A binder at this site on the DUF305 domain-containing protein from Actinomycetes had to meet two kinds of surface at once: a largely hydrophobic helix, and neighboring helices rich in carboxylates, which are costly to bury without polar partners. All structures and outcomes below were computed, with no measured affinities behind them.

Target sequence: MKRSRGMRWAAIAAMVLTLATTSGCGDSPEIATDPDAASEGTTTTDDSGLPKPAPAFAAHFTDPIYEEVSNDLTPFGSDEGWDMLAIWDERRGELSPDSTVADVLEDDPAEFLATNELDDAVAVQSAGFTLLRLTGHIDEAGRQATLQALAQLQAIDGESSELKRQVQDLTSWTE

Starting minibinder, 64 residues: RPRGIFLKFGLMIRYLKKNPGKLSKEEKIEIYREFFDKSVKDLNDPEIKERLREKYLRDLRSLQ

In the starting model, the binder's first helix presented its backbone to target D83 and ran past target A20, V16 and I12. Its second helix met target W9 and L17. Arginines and lysines along the binder formed salt bridges with target D79, E90, E111, E117, D119 and D120. Each variant was made from, and compared with, the best design so far, called the reference.

The first variant changed Y to W at position 15, in the first helix, and R to Y at position 51, in the third. Binder Y15 had rested against target I12 and V16, and R51 had formed a salt bridge with target D79. The variant ranked far lower and was dropped. It could not be placed reliably on the target. A bulkier ring and a lost charge pair were both plausible causes, but their effects could not be separated.

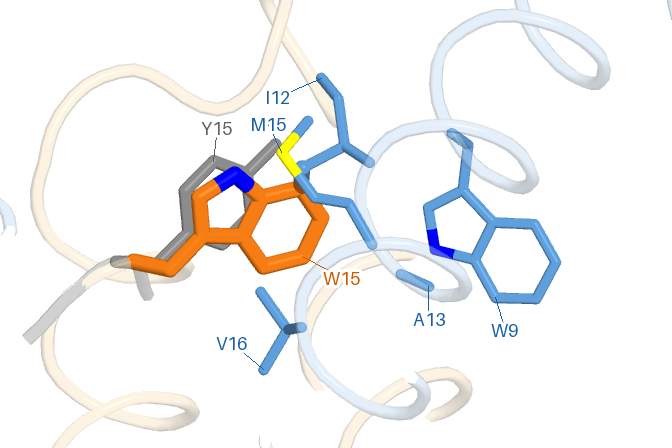
Y to W at position 15, with the old side chain in gray, the new one in orange and target W9, I12, A13, M15 and V16 in blue. In every panel, a dashed line is a polar contact in that particular model; the discussion ignores those that don't recur across predictions.

Next came I to E at position 5, in the first helix, with L to N at position 23, in the loop after it. The backbone of I5 had hydrogen-bonded to target D83, while L23 had touched target I12. The pair was predicted to destabilize the complex, and no dependable binding geometry emerged. Placing an acid near D83, losing a hydrophobic contact, or both may have been responsible.

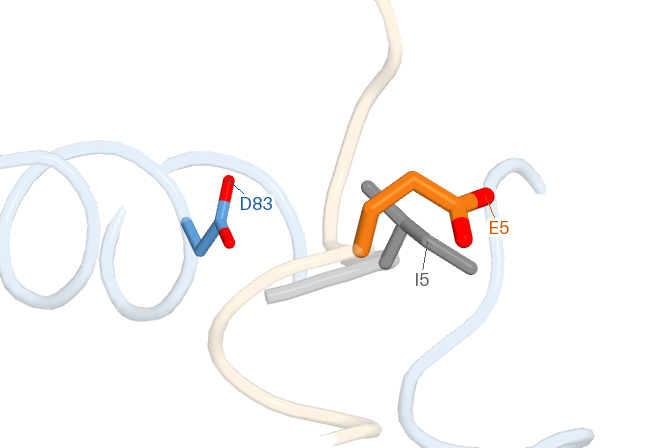
I to E at position 5, shown with target D83.

F to Y at position 36 and R to Y at position 53 altered residues of the second and third helices that had no consistent contact with the target. The ranking hardly moved, and the starting design remained the reference. Neither tyrosine engaged the target, and a new salt bridge between binder R58 and target D119 brought no evident benefit.

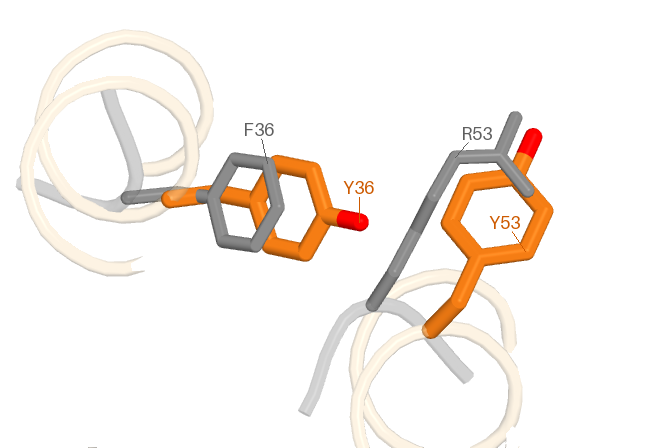
F to Y at position 36 and R to Y at position 53, with no target residue near enough to draw.

G to L at position 10, in the first helix, was combined with D to N at position 37, in the second. Neither original residue had made a lasting target contact. This variant was expected to be a stronger binder and became the reference, carrying both mutations forward. L10 lay against target D119 and A123, whereas N37 stayed out of contact. Binder E27 lost its salt bridge to target R5, and binder F35 left target L17. The leucine may have filled space that glycine left empty, although this comparison did not isolate it.

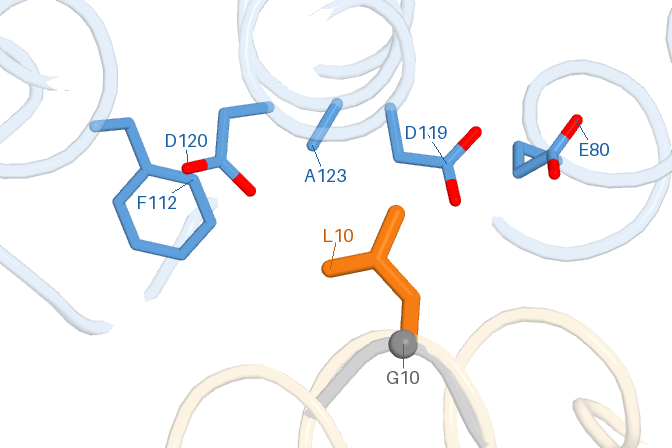
G to L at position 10 among target E80, F112, D119, D120 and A123, with the old binder laid onto the new pose.

Within the first helix, F to M at position 6 was paired with L to S at position 10. F6 had lain against target D79 and D83, with its backbone hydrogen-bonded to D83, and L10 had touched target D119 and A123. The mutations were expected to hurt severely, and the model gave no trustworthy placement. Removing an aromatic ring and a nonpolar side chain together probably cost packing, in unknown shares.

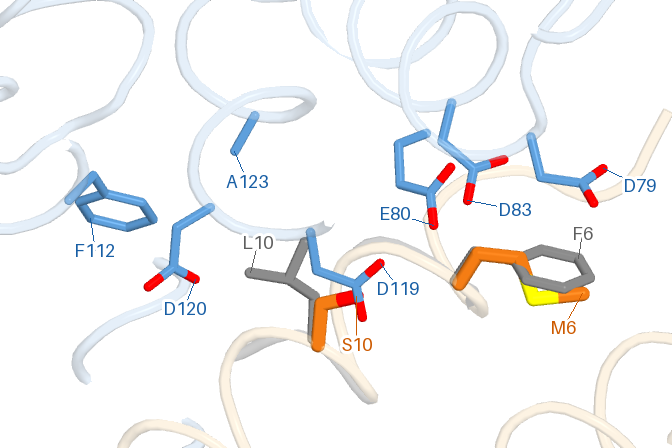
F to M at position 6 and L to S at position 10, laid onto the earlier design's pose near target D79, D83, D119 and A123.

Another variant made L to G at position 10 and D to N at position 59. L10 had contacted target D119 and A123, while D59, in the third helix, had held a like charge close to target D119. The result was expected to be a much weaker binder. G10 made no stable contact and N59 only grazed D119. New salt bridges, from binder R14 to target D107 and E111 and from binder K55 to target E80, did not compensate. Lost leucine packing may have outweighed any relief of repulsion, though N59 could also have contributed.

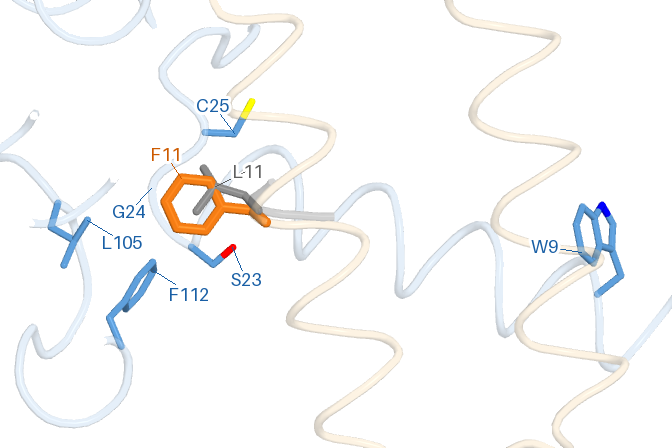
L to F at position 11, shown with target W9, C25, L105 and F112.

Before that glycine variant, and from the same reference, L to F at position 11 had been tried with E to Y at position 34. L11, in the first helix, had touched target F112, and E34, in the second, had had no regular partner. The variant ranked about level with the reference and was not kept. The binder shifted, with F11 meeting target C25 as well as F112, while Y34 found no partner. The larger residues seemed to be accommodated without gain.

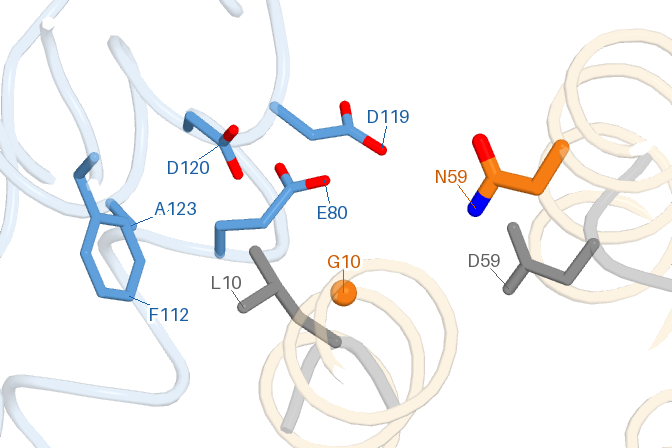
L to G at position 10 and D to N at position 59, shown with target E80, F112, D119, D120 and A123.

R to H at position 14 came with I to E at position 31. In the first helix, R14 had formed a salt bridge with target D120, leaned on target F112 and hydrogen-bonded to the backbone of target E111. I31, in the second helix, had lacked a consistent contact in this reference. Predicted stability was essentially unchanged, so the reference stood. In a shifted pose, H14 touched F112 and hydrogen-bonded to D120, E31 brushed target W9, and binder M12 also reached W9. Histidine may have covered part of the arginine's role.

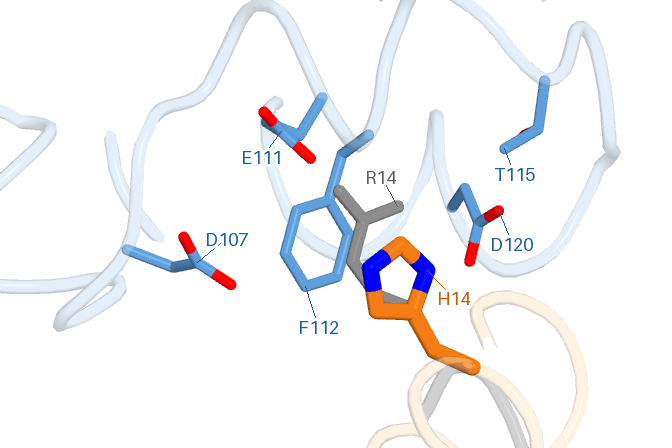
R to H at position 14 near target E111, F112 and D120, with the old binder laid onto the new pose.

R to Q at position 1 was tested alongside F to W at position 6. At the binder's N-terminus, R1 had formed salt bridges with target D79 and D83, hydrogen-bonded to the D79 backbone and lain along target W82. F6 had sat against the same aspartates. This combination was predicted to destabilize the complex greatly. Q1 kept only a faint contact with W82, while W6 retained the contacts of phenylalanine. The binder moved, separating its L7 from target M84 and its L10 from target D119. Either the missing charge or the larger ring could have unseated the helix.

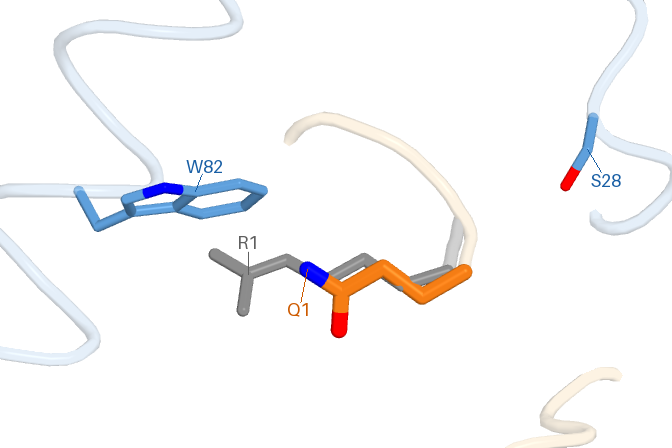
R to Q at position 1 near target S28 and W82, with the old binder laid onto the new pose.

K to E at position 41 reversed a charge on the second helix, where the lysine had had no persistent target contact. The variant ranked higher, and E41 joined the reference. The glutamate did not engage the target either, so the contacts did not explain the gain.

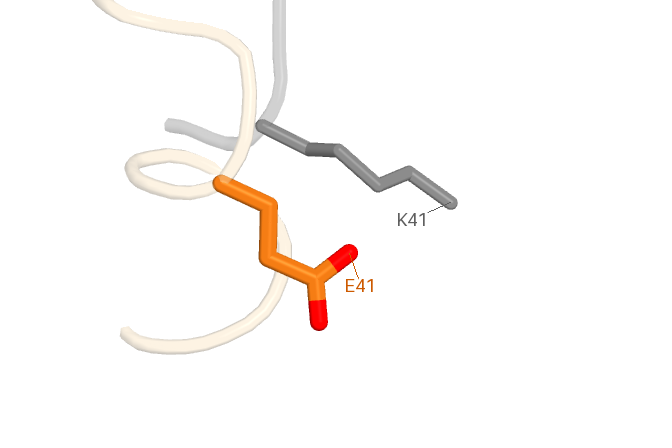
K to E at position 41, with no target residue within drawing range.

G to Q at position 4 added a side chain in the loop just ahead of the first helix, where glycine had lightly touched target D83 and I87. The mutation was expected to hurt badly. Q4 settled against I87, but binder R1 lost its salt bridge to D83. Glycine's small size or backbone freedom probably helped the loop hold R1 in place.

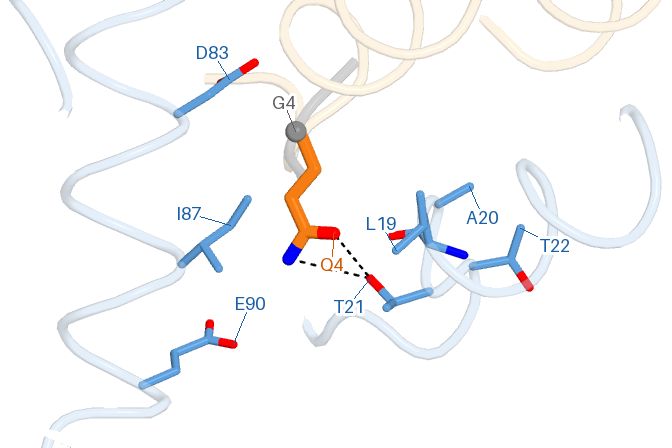
G to Q at position 4, shown with target A20, D83, I87 and E90.

P to S at position 20 was joined by F to Y at position 35. P20, in the loop after the first helix, had made no regular contact, and F35, in the second helix, had skimmed target W9. The pair was expected neither to help nor to hurt, and was not retained. Y35 rested on target L17, while binder Y15 lost contact with target M15, possibly an even trade along the hydrophobic helix.

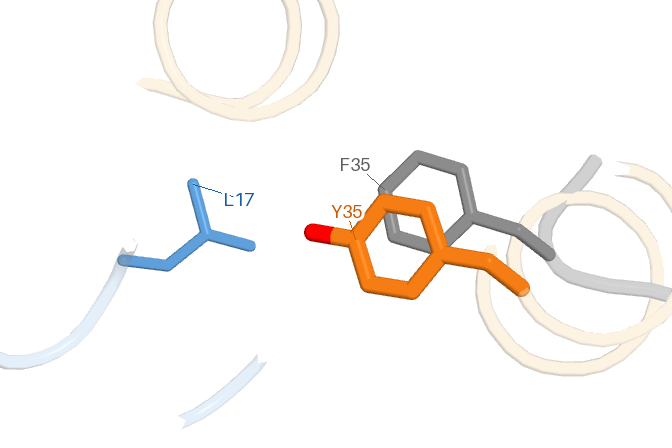
F to Y at position 35, shown with target L17.

L to I at position 10 changed only the branching of the side chain that had lain against target D119 and A123. This variant ranked far below the reference. I10 touched target E80 and A123, and binder R14 gave up its salt bridge with target D120 for one with target D107. Binder R14 and R1 also gained packing against target E111 and D79, respectively. Hydrophobicity alone thus appeared insufficient: isoleucine branches closer to the backbone and probably fitted the space differently.

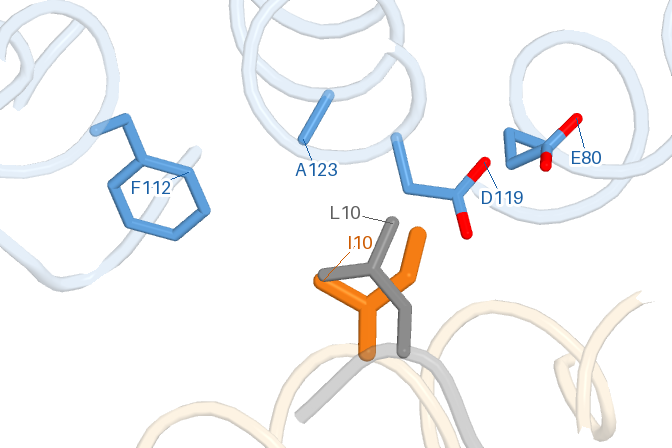
L to I at position 10, shown with target E80, F112, D119 and A123.

R to N at position 3, in the N-terminal loop, accompanied E to D at position 34. R3 had lain against target E90 in a salt bridge, and E34 had just reached target W9. Together the mutations were predicted to stabilize the complex, and both entered the reference. N3 made only glancing contacts with target A20, S23, G24 and I87, while D34 sat more fully against W9. The E90 salt bridge was apparently dispensable here, but neither mutation could be credited alone.

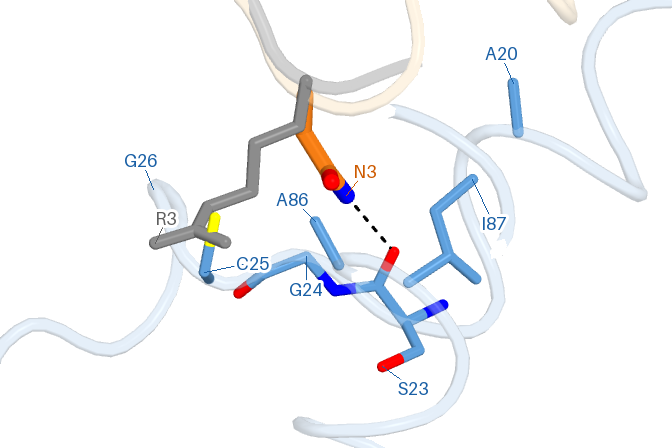
R to N at position 3, shown with target A20, S23, G24 and I87.

N to P at position 3 and I to H at position 13 altered marginal contacts. N3 had grazed target A20, S23, G24 and I87, and I13, in the first helix, had grazed target D119. The variant ranked much the same, leaving the reference in place. P3 had no consistent partner and H13 still only brushed D119, suggesting that neither position bore much of the interface.

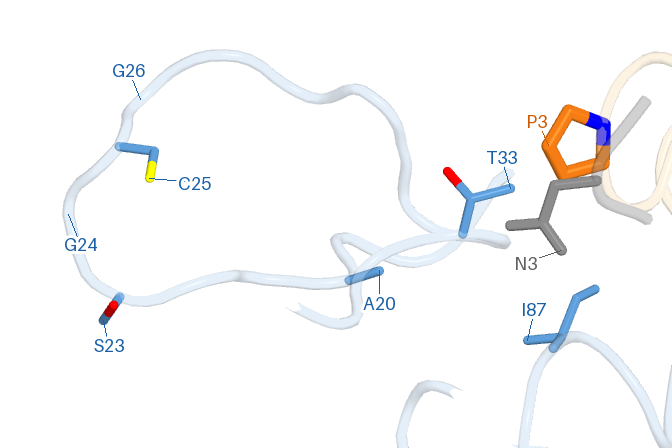
N to P at position 3, shown with target A20, S23, G24 and I87.

F to L at position 6 replaced the ring that had rested on target D79, at a residue whose backbone had bonded to target D83. A far weaker binder was expected, and no reliable arrangement of the complex was found. Leucine presumably could not reproduce the fit of the flat ring.

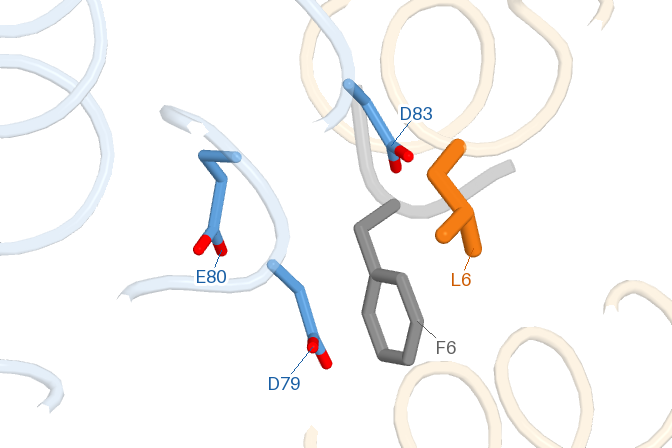
F to L at position 6, shown with target D79, E80 and D83.

F to Y at position 6 added a hydroxyl to that same ring beside target D79. The mutation was predicted to destabilize the complex sharply. Yet Y6 touched target D79 and D83 and kept the backbone hydrogen bond, so the contacts offered no explanation. Taken with the other substitutions here, the result suggested a narrow preference for phenylalanine's size, shape and lack of polarity.

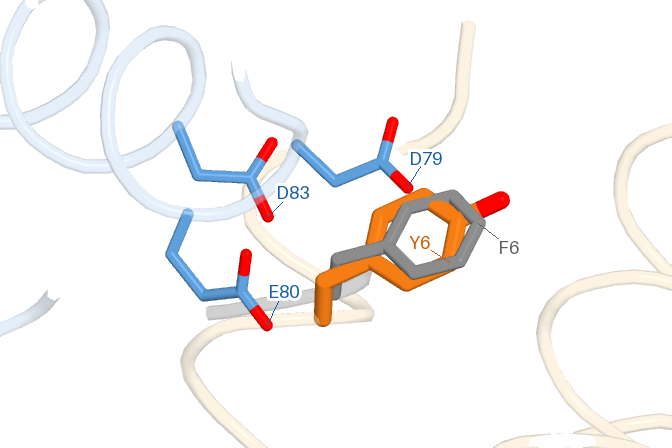
F to Y at position 6, shown with target D79, E80 and D83.

L to N at position 10 put an amide where leucine had contacted target E80, D119 and A123. The variant ranked much lower. N10 hydrogen-bonded to E80 and touched D119 but no longer A123, and the binder shifted, bringing its L7 against target E80 and D83. The hydrogen bond apparently could not replace a well-fitted nonpolar side chain, even among acidic neighbors.

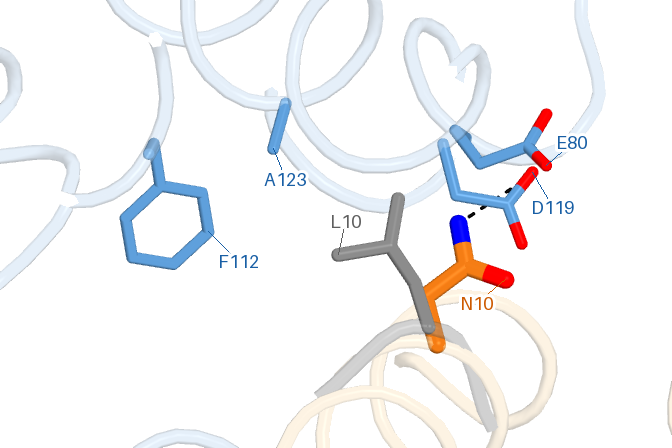
L to N at position 10, shown with target E80, F112, D119 and A123.

The best design overall carried R to N at position 3, G to L at position 10, E to D at position 34, D to N at position 37 and K to E at position 41. It ranked far higher than the start, and its interface was predicted with confidence.

Final sequence: RPNGIFLKFLLMIRYLKKNPGKLSKEEKIEIYRDFFNKSVEDLNDPEIKERLREKYLRDLRSLQ

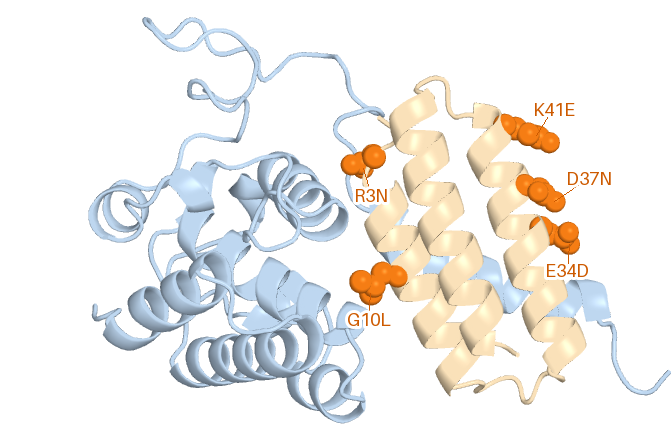
The whole final complex, with the target in pale blue, the binder in pale orange and side chains that differ from the start as orange spheres.

The predictions favored a binder whose first helix fitted closely against the acidic surface, with the backbone of I5, F6 and L7 hydrogen-bonded to target D83. The clearest preferences, each supported by single mutations, were glycine at position 4, phenylalanine at position 6 against target D79, and leucine at position 10 against target E80, D119 and A123. Around these, the best model kept basic side chains: binder R1 paired with target D79 and D83, R14 with target D120, K17 with target E117, R51 with target D79 and K55 with target D119. Nonpolar and aromatic binder residues L11, M12, Y15, I31 and F35 covered the target's hydrophobic helix and F112, though none of these surrounding positions was tested alone.

Binder positions 3, 11, 13, 14, 31, 34 and 35 tolerated the changes tried in pairs, and glutamate was preferred to lysine at position 41 for no visible reason. The predictions disfavored variants that removed R1 or R51, enlarged Y15, made L23 polar or put an acid at position 5, although each came with a second mutation. Most firmly, they argued against glutamine at position 4 and against replacing F6 or L10, even with relatives as close as tyrosine and isoleucine.